Scientist: How does a small protein grip a helical surface where oily side chains lie among charged glutamates? That is the problem posed by the exodeoxyribonuclease 7 small subunit from a Chloroflexota bacterium.

The target is: MSEALTFEDALAQLEKIVERLQQSDVPLEEAVALYKRGTELARHSETLLSNAELQVQQLTSAVQETFAQYSIAETEEDEAD

The starting minibinder, our first reference, is: SPARRRLLETQKSFVVAMVEAFARLGGSAEEARRMKEAIEEFAEALDDPEFVREIVRRMDQVIEDYEAR

Co-folded model of the target and the binder:
């Protein structure tokens, strides 16, 4: 039943793992399983966030190129050699 | 960004919760050493050297406690 999780879902699941690990009644086998799941969720969350940050950077660059093409192509950027 | 801060705080909380859980559980010193290596590697990726030093210090104490048993 492994489905791709959204960032919010993966982070919320990691937060629940933190809460469970803080309980004094967690047996060793469960703690190991929670560690494995938690590292997976943390890495997945990092990947999703990094991808989203890259998409924003790419959109910002595209907007800046559009404005430069629209506003500056006539005058300021043509002064290079 | 707020999302980046939330992720970092949660990752740090996860590391601390793991250290404290293993400190309570009483495994072998060998298991604790392997866990320390994994936790240290994970914590180093968070790019907070002071946090890494604290985690290493706590895991060294856990290992010492296990070896004294």
């Amino acid at each position: 039943m492994s489905e791709a999780l959204t960032f919010e879902d993966a982070l919320a699941q990691l937060e629940k793992i933190v809460e469970r690990l803080q309980q004094s009644d967690v047996p060793l086998e469960e703690a190991v399983a929670l560690y494995k799941r938690g590292t997976e969720l943390a890495r997945h969350s990092e990947t999703l966030l990094s991808n989203a940050e890259l998409q924003v950077q790419q959109l910002t660059s595209a907007v800046q190129e559009t404005f430069a093409q629209y506003s500056i192509a006539e005058t300021e950027e043509d002064e290079a050699d | 960004s707020p999302a980046r801060r939330r992720l970092l705080e949660t990752q740090k909380s996860f590391v601390v919760a793991m250290v404290e859980a293993f400190a309570r559980l009483g495994g072998s010193a060998e298991e604790a050493r392997r866990m320390k290596e994994a936790i240290e590697e994970f914590a180093e990726a968070l790019d907070d050297p002071e946090f890494v030093r604290e985690i290493v210090r706590r895991m060294d104490q856990v290992i010492e406690d296990y070896e004294a048993r």

Colleague: It has to cover the oily parts without stranding polar groups away from water. The structures and binding outcomes here are all predictions, with no measurements behind them.

Scientist: Binder Leu7 touches target Phe7, Ser45, Glu46 and Leu49, while binder Phe14 sits among target Leu14, Ile17, Val18, Leu21, Tyr35, Gly38 and Thr39. Does L7V+F14V, in the first helix, leave binding intact?

Colleague: No, predicted binding suffers greatly, and no reliable pose emerges. Valines probably reach too little of that surface, though either replacement could be responsible.

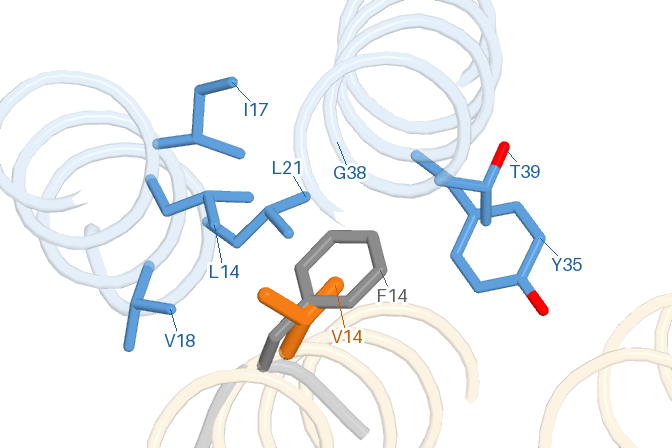
F14V is shown near target Leu14, Val18 and Tyr35, with the old side chain gray, the new one orange and target residues blue. Throughout, dashed lines are the polar contacts of just the one model drawn; the text follows the consensus of the predictions, so the two can differ.

Scientist: Binder Met18 contacts target Leu21 and Tyr35, and binder Phe22 meets target Leu28. Is M18V+F22Y a better binder than the reference?

Colleague: No, they are predicted to be on par. Val18 retains only target Tyr35, and Tyr22 has no lasting contact, suggesting the lost packing is dispensable.

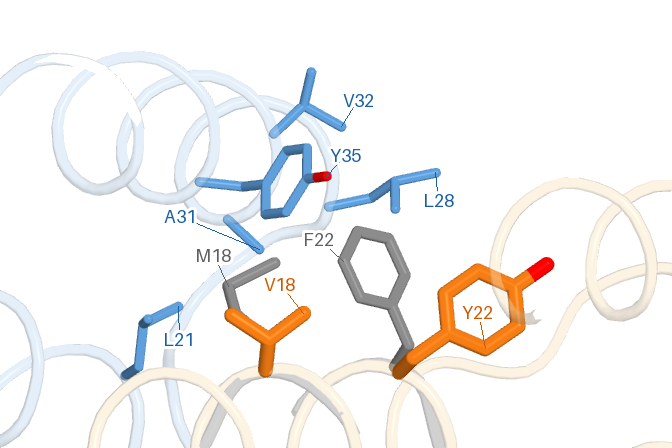
M18V+F22Y is shown with target Leu21, Leu28 and Tyr35.

Scientist: Binder Thr10 lies against target Leu11, Leu14 and Glu15, and binder Gln11 grazes target Ala42 and Glu46. Would T10I+Q11M bind less well?

Colleague: Yes, less well in the prediction. Ile10 keeps the same neighbours and Met11 rests on target Ala42. Polar side chains may suit these glutamate-bordered positions better.

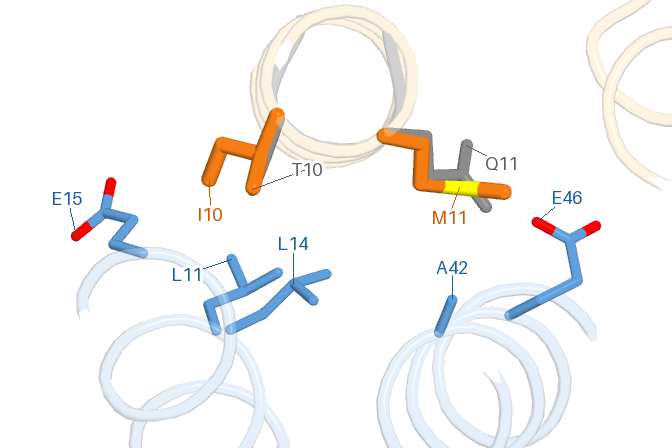
T10I+Q11M is shown with target Leu11, Glu15, Ala42 and Glu46.

Scientist: Binder Leu25 covers target Pro27 and Leu28, and binder Met18 spans target Leu21 and Tyr35. Does M18V+L25D preserve binding?

Colleague: Yes, and predicted binding improves, making this the reference. Val18 keeps target Tyr35, while Asp25 only brushes target Leu28. The thinner contacts don't explain the gain.

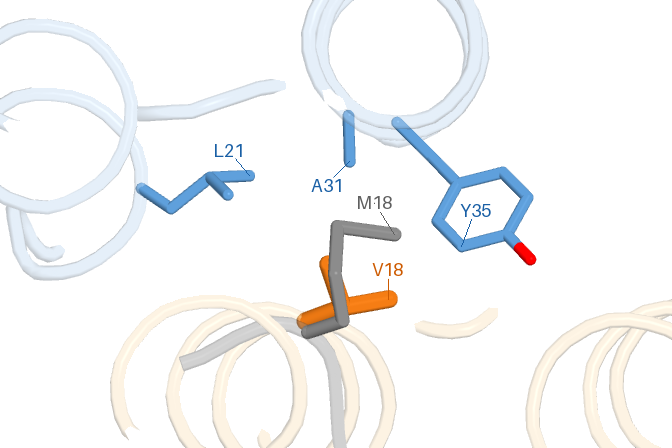
M18V is shown with target Leu21, Ala31 and Tyr35.

Scientist: The binder's loop residue Gly27 skims target Leu28, and its second-helix Phe42 rests on target Thr39 and Ala42. Does G27N+F42V make a better binder?

Colleague: No, a far poorer one is predicted. Asn27 meets target Leu28, and Val42 contacts target Tyr35 instead of its former partners. Losing either the ring's reach or glycine's flexibility could be costly.

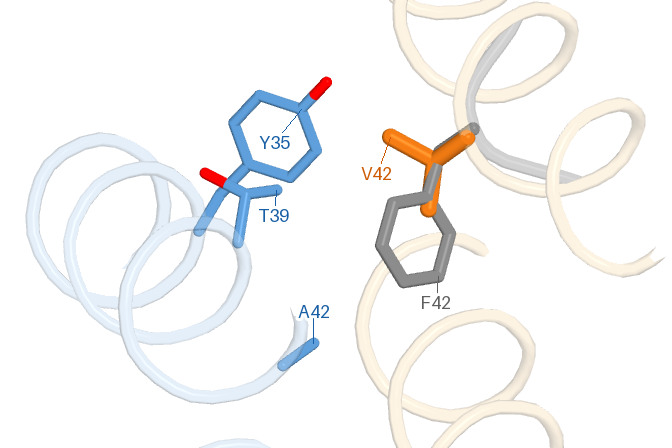
F42V is shown with target Tyr35, Thr39 and Ala42.

Scientist: Binder Gly26, also in the loop, grazes target Leu28, and binder Met35 leans on target Tyr35. Would G26V+M35E weaken binding?

Colleague: Yes, the computed loss is large. Neither new residue holds a target contact. Valine may strain the loop, and glutamate may replace methionine poorly against an aromatic ring.

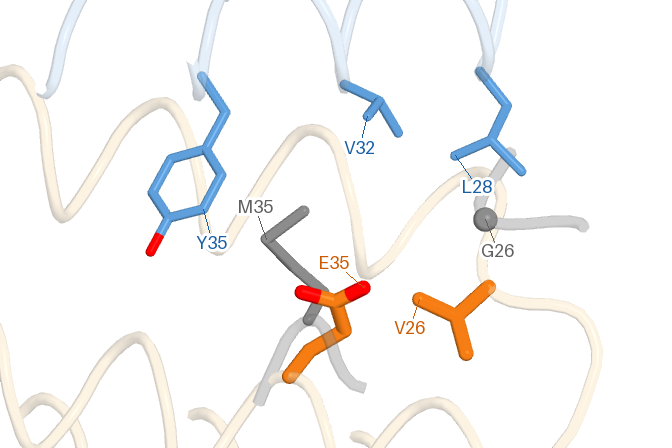
G26V+M35E is shown with target Leu28, Val32 and Tyr35.

Scientist: Binder Arg4 forms salt bridges with target Glu46 and Glu53. Does binding survive R4N+T10K+F42K, which also replaces the threonine beside target Glu15 and the ring on target Thr39 and Ala42?

Colleague: No, predicted binding falls sharply. Lys10 gains a salt bridge to target Glu15, but Asn4 and Lys42 make only glancing contacts. One new charge pair probably cannot repay two lost bridges and the ring's packing.

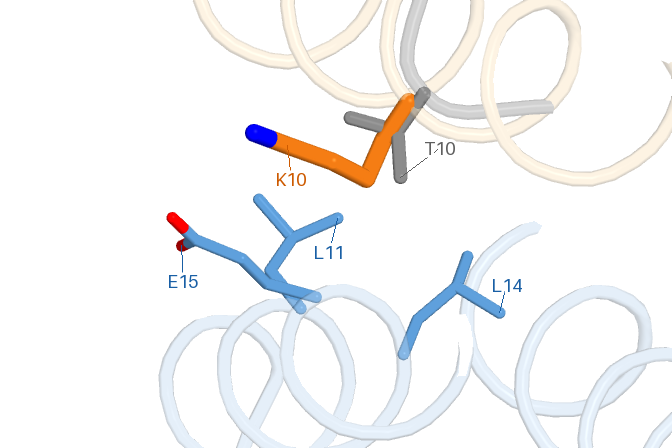
T10K is shown with target Leu11, Leu14 and Glu15.

Scientist: In the reference, binder Phe22 touches target Leu28 and Val32, binder Ile39 touches target Tyr35, and binder Thr10 still adjoins target Glu15. Is T10I+F22L+I39T better?

Colleague: No, it is modelled as a poorer binder. Ile10 keeps its partners, Leu22 scarcely reaches target Leu28, and Thr39 trades packing for a backbone hydrogen bond with target Tyr35. T10I appears in two poorer designs, which is suggestive, but never alone.

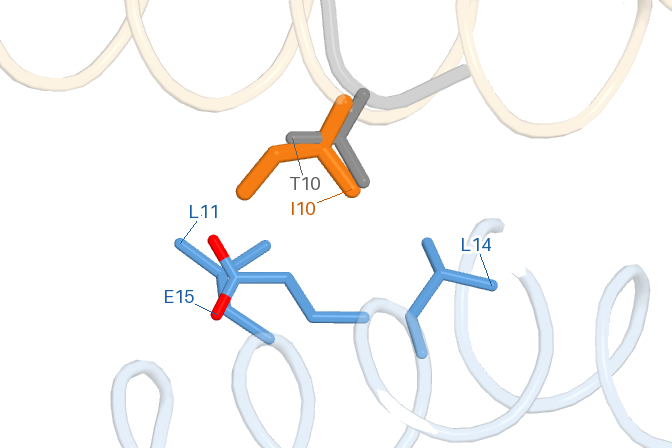
T10I is shown with target Leu11, Leu14 and Glu15.

Scientist: Binder Phe14 fills the patch between target Val18 and Tyr35, binder Gly27 skims target Leu28, and binder Ala38 meets target Tyr35 through packing and a backbone hydrogen bond. Would F14M+G27A+A38L bind less well?

Colleague: No, about as well by prediction. Met14 retains target Val18, Tyr35, Gly38 and Thr39, while Ala27 and Leu38 make faint contacts. A long, flexible hydrophobic side chain seems able to stand in for the ring.

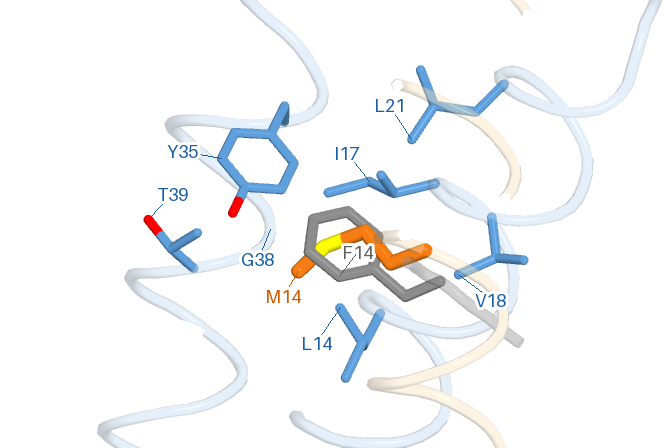
F14M is shown with target Val18, Tyr35, Gly38 and Thr39.

Scientist: Binder Arg6 pairs with target Glu8 and Glu15, binder Leu7 touches target Phe7, Ser45 and Glu46, and binder Ala21 grazes target Leu21 and Ala31. Does R6E+L7M+A21D leave binding intact?

Colleague: No, it impairs predicted binding. Met7 adds target Leu11 and Leu49, but Glu6 loses the bridges and faces target Glu15, and Asp21 presses against target Leu21. Repulsion and a charge on an oily surface are both plausible causes.

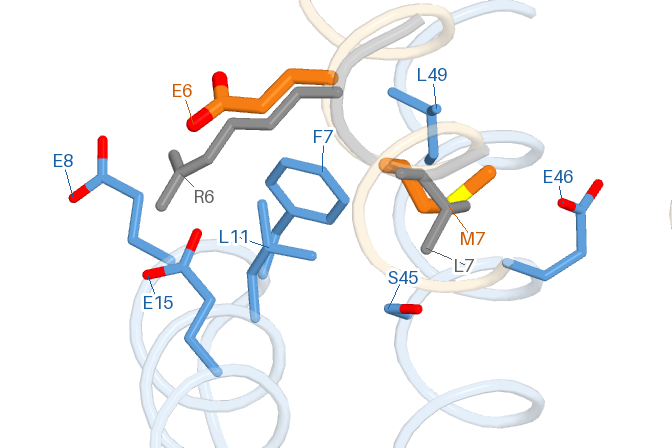
R6E+L7M is shown with target Phe7, Glu8, Glu15 and Leu49.

Scientist: Binder Asp25 brushes target Leu28, binder Ile39 contacts target Tyr35, and Tyr66, in the binder's third helix, has no regular target partner. Does D25A+I39L+Y66A beat the reference?

Colleague: Yes, it is the better binder in the prediction and becomes the reference. Ala25 settles on target Leu28, Leu39 keeps target Tyr35, and Ala66 stays uninvolved. Alanine may suit that leucine better than a charge does, but its share isn't isolated.

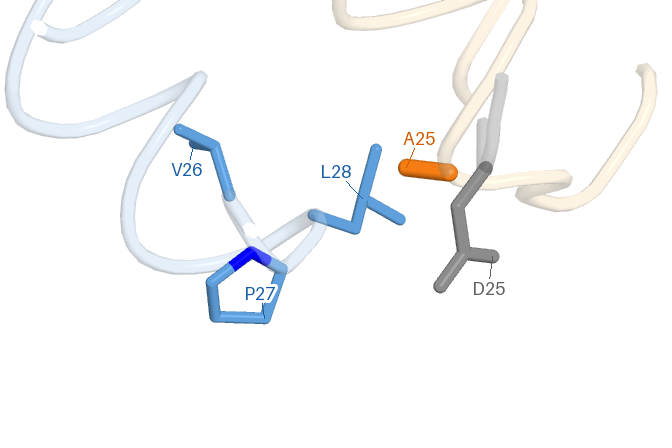
D25A is shown with target Val26, Pro27 and Leu28.

Scientist: Binder Ala17 sits against target Val18 and Leu21, binder Ala25 meets target Leu28, and binder Arg4 bridges target Glu46 and Glu53. Would R4Y+A17W+A25V bind less well?

Colleague: Yes, far less well as modelled, and the pose shifts. Tyr4 loses the bridges, Trp17 keeps alanine's neighbours, and Val25 adds target Tyr70. Lost charge pairing and tryptophan's bulk may both unseat the helix.

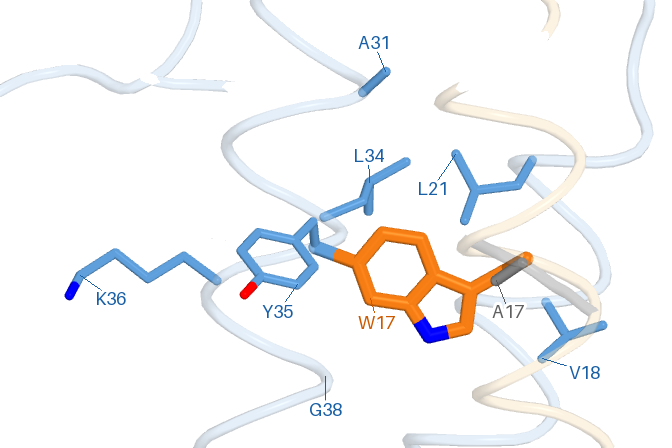
A17W is shown with target Val18, Leu21 and Tyr35, the old binder laid onto the new pose.

Scientist: Binder Phe14, Val18 and Ala38 all touch target Tyr35. Does F14L+V18E+A38W preserve binding?

Colleague: Yes, predicted binding is essentially untouched, so the reference stays. Leu14 covers much of the ring's patch, Glu18 adds target Leu21 and Ala31, and Trp38 adds target Val32 and Lys36. These gains may offset lost packing, including binder Met35's on target Tyr35.

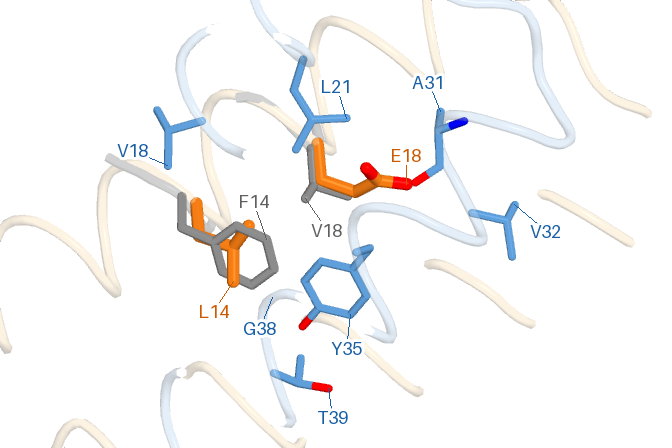
F14L+V18E is shown with target Val18, Leu21, Ala31 and Tyr35.

Scientist: Binder Ala3 touches target Phe7, binder Phe22 now covers target Leu28, Ala31 and Val32, and binder Ala38 meets target Tyr35. Is A3N+F22L+A38L a better binder?

Colleague: No, it is computed to be level with the reference. Asn3 and Leu38 keep their partners, while Leu22 makes only light contact. The ring at binder position 22 again looks dispensable.

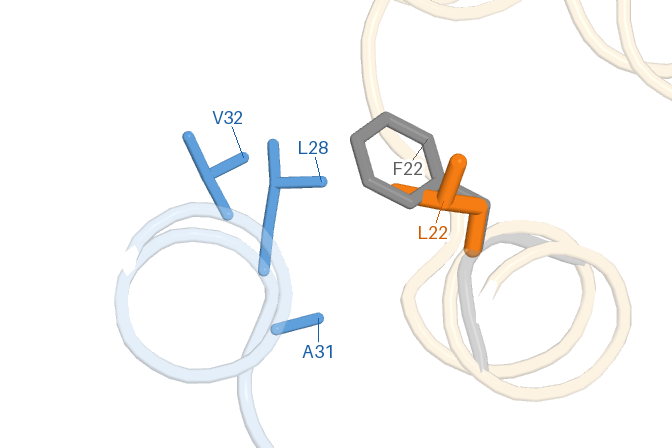
F22L is shown with target Leu28, Ala31 and Val32.

Scientist: Binder Ala3 and Val18 rest on target Phe7 and Tyr35 respectively, and binder Ala21 skims target Leu21 and Ala31. Would A3G+V18L+A21S weaken binding?

Colleague: No, it is expected to bind about as well. Gly3 loosens contact with target Phe7, while Leu18 and Ser21 both lie against target Leu21. Small gains and losses may cancel.

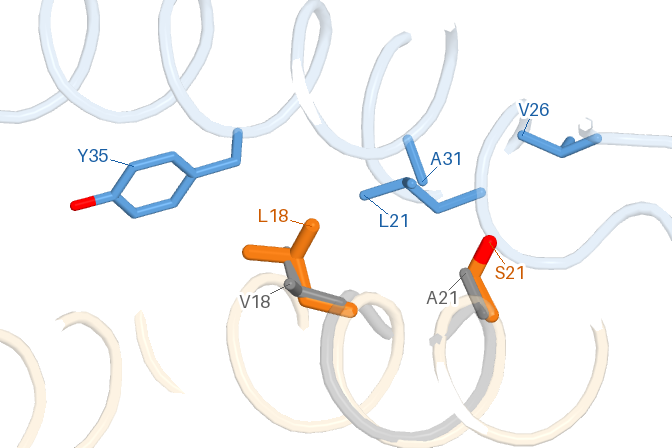
V18L+A21S is shown with target Leu21, Ala31 and Tyr35.

Scientist: Binder Gln11 grazes target Ala42 and Glu46, and binder Phe14 occupies the largely oily patch around target Val18. Does Q11M+F14Y leave binding intact?

Colleague: No, predicted binding is impaired. Met11 rests on target Ala42. Tyr14 loses target Val18 but hydrogen-bonds to target Thr39 and the backbone of target Tyr35 and Thr39. Burying its hydroxyl may cost more than those bonds return, though Q11M also appears in an earlier poorer design.

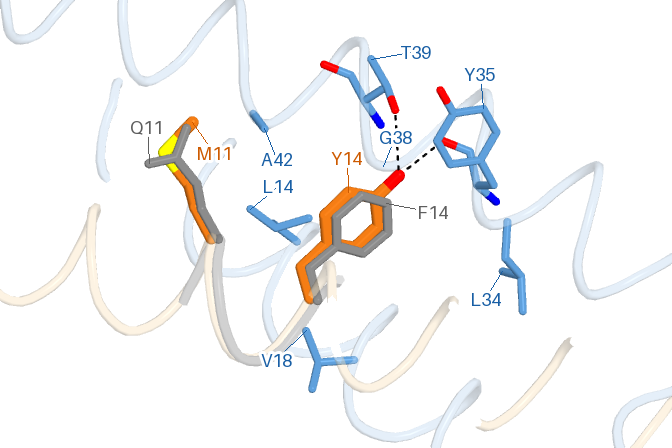
Q11M+F14Y is shown with target Val18, Tyr35, Thr39 and Ala42.

Scientist: Which design is best overall?

Colleague: The one carrying M18V+L25A+I39L+Y66A relative to the start. It is predicted to bind far better than the starting design, with a confidently modelled interface.

Its sequence is: SPARRRLLETQKSFVVAVVEAFARAGGSAEEARRMKEALEEFAEALDDPEFVREIVRRMDQVIEDAEAR

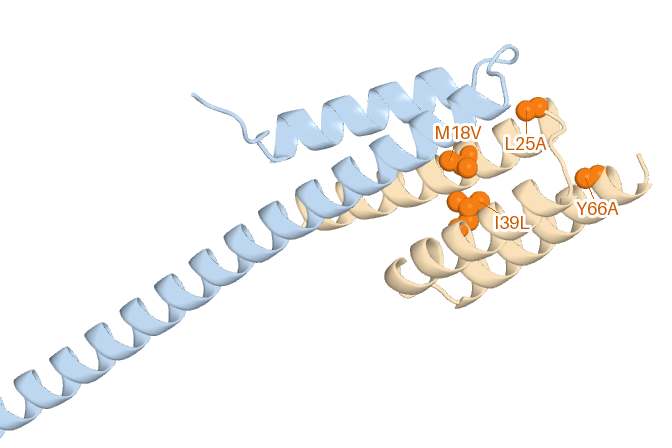
The final complex is shown with the target pale blue, the binder pale orange and side chains that differ from the start as orange spheres.

Scientist: So what does this target want from a binder?

Colleague: The predictions favor a sizeable hydrophobic side chain at binder position 14: phenylalanine, with methionine or leucine tolerated in the combinations seen. They favor binder Arg4 and Arg6 opposite the target's glutamates, along with binder Leu7, polar Thr10 and Gln11, and a small Ala17. Further along the binder, they favor Ala25 against target Leu28, hydrophobic Met35 and Leu39 against target Tyr35, and Phe42 over target Thr39 and Ala42. Binder positions 3, 18, 22 and 38 appear more forgiving.

Because the replacements come in groups, the warnings are inferences. On the binder, the predictions argue against removing those arginines, placing valine or tyrosine at 14, crowding 17, charging 35, shrinking or charging 42, or giving the loop glycines side chains larger than alanine's.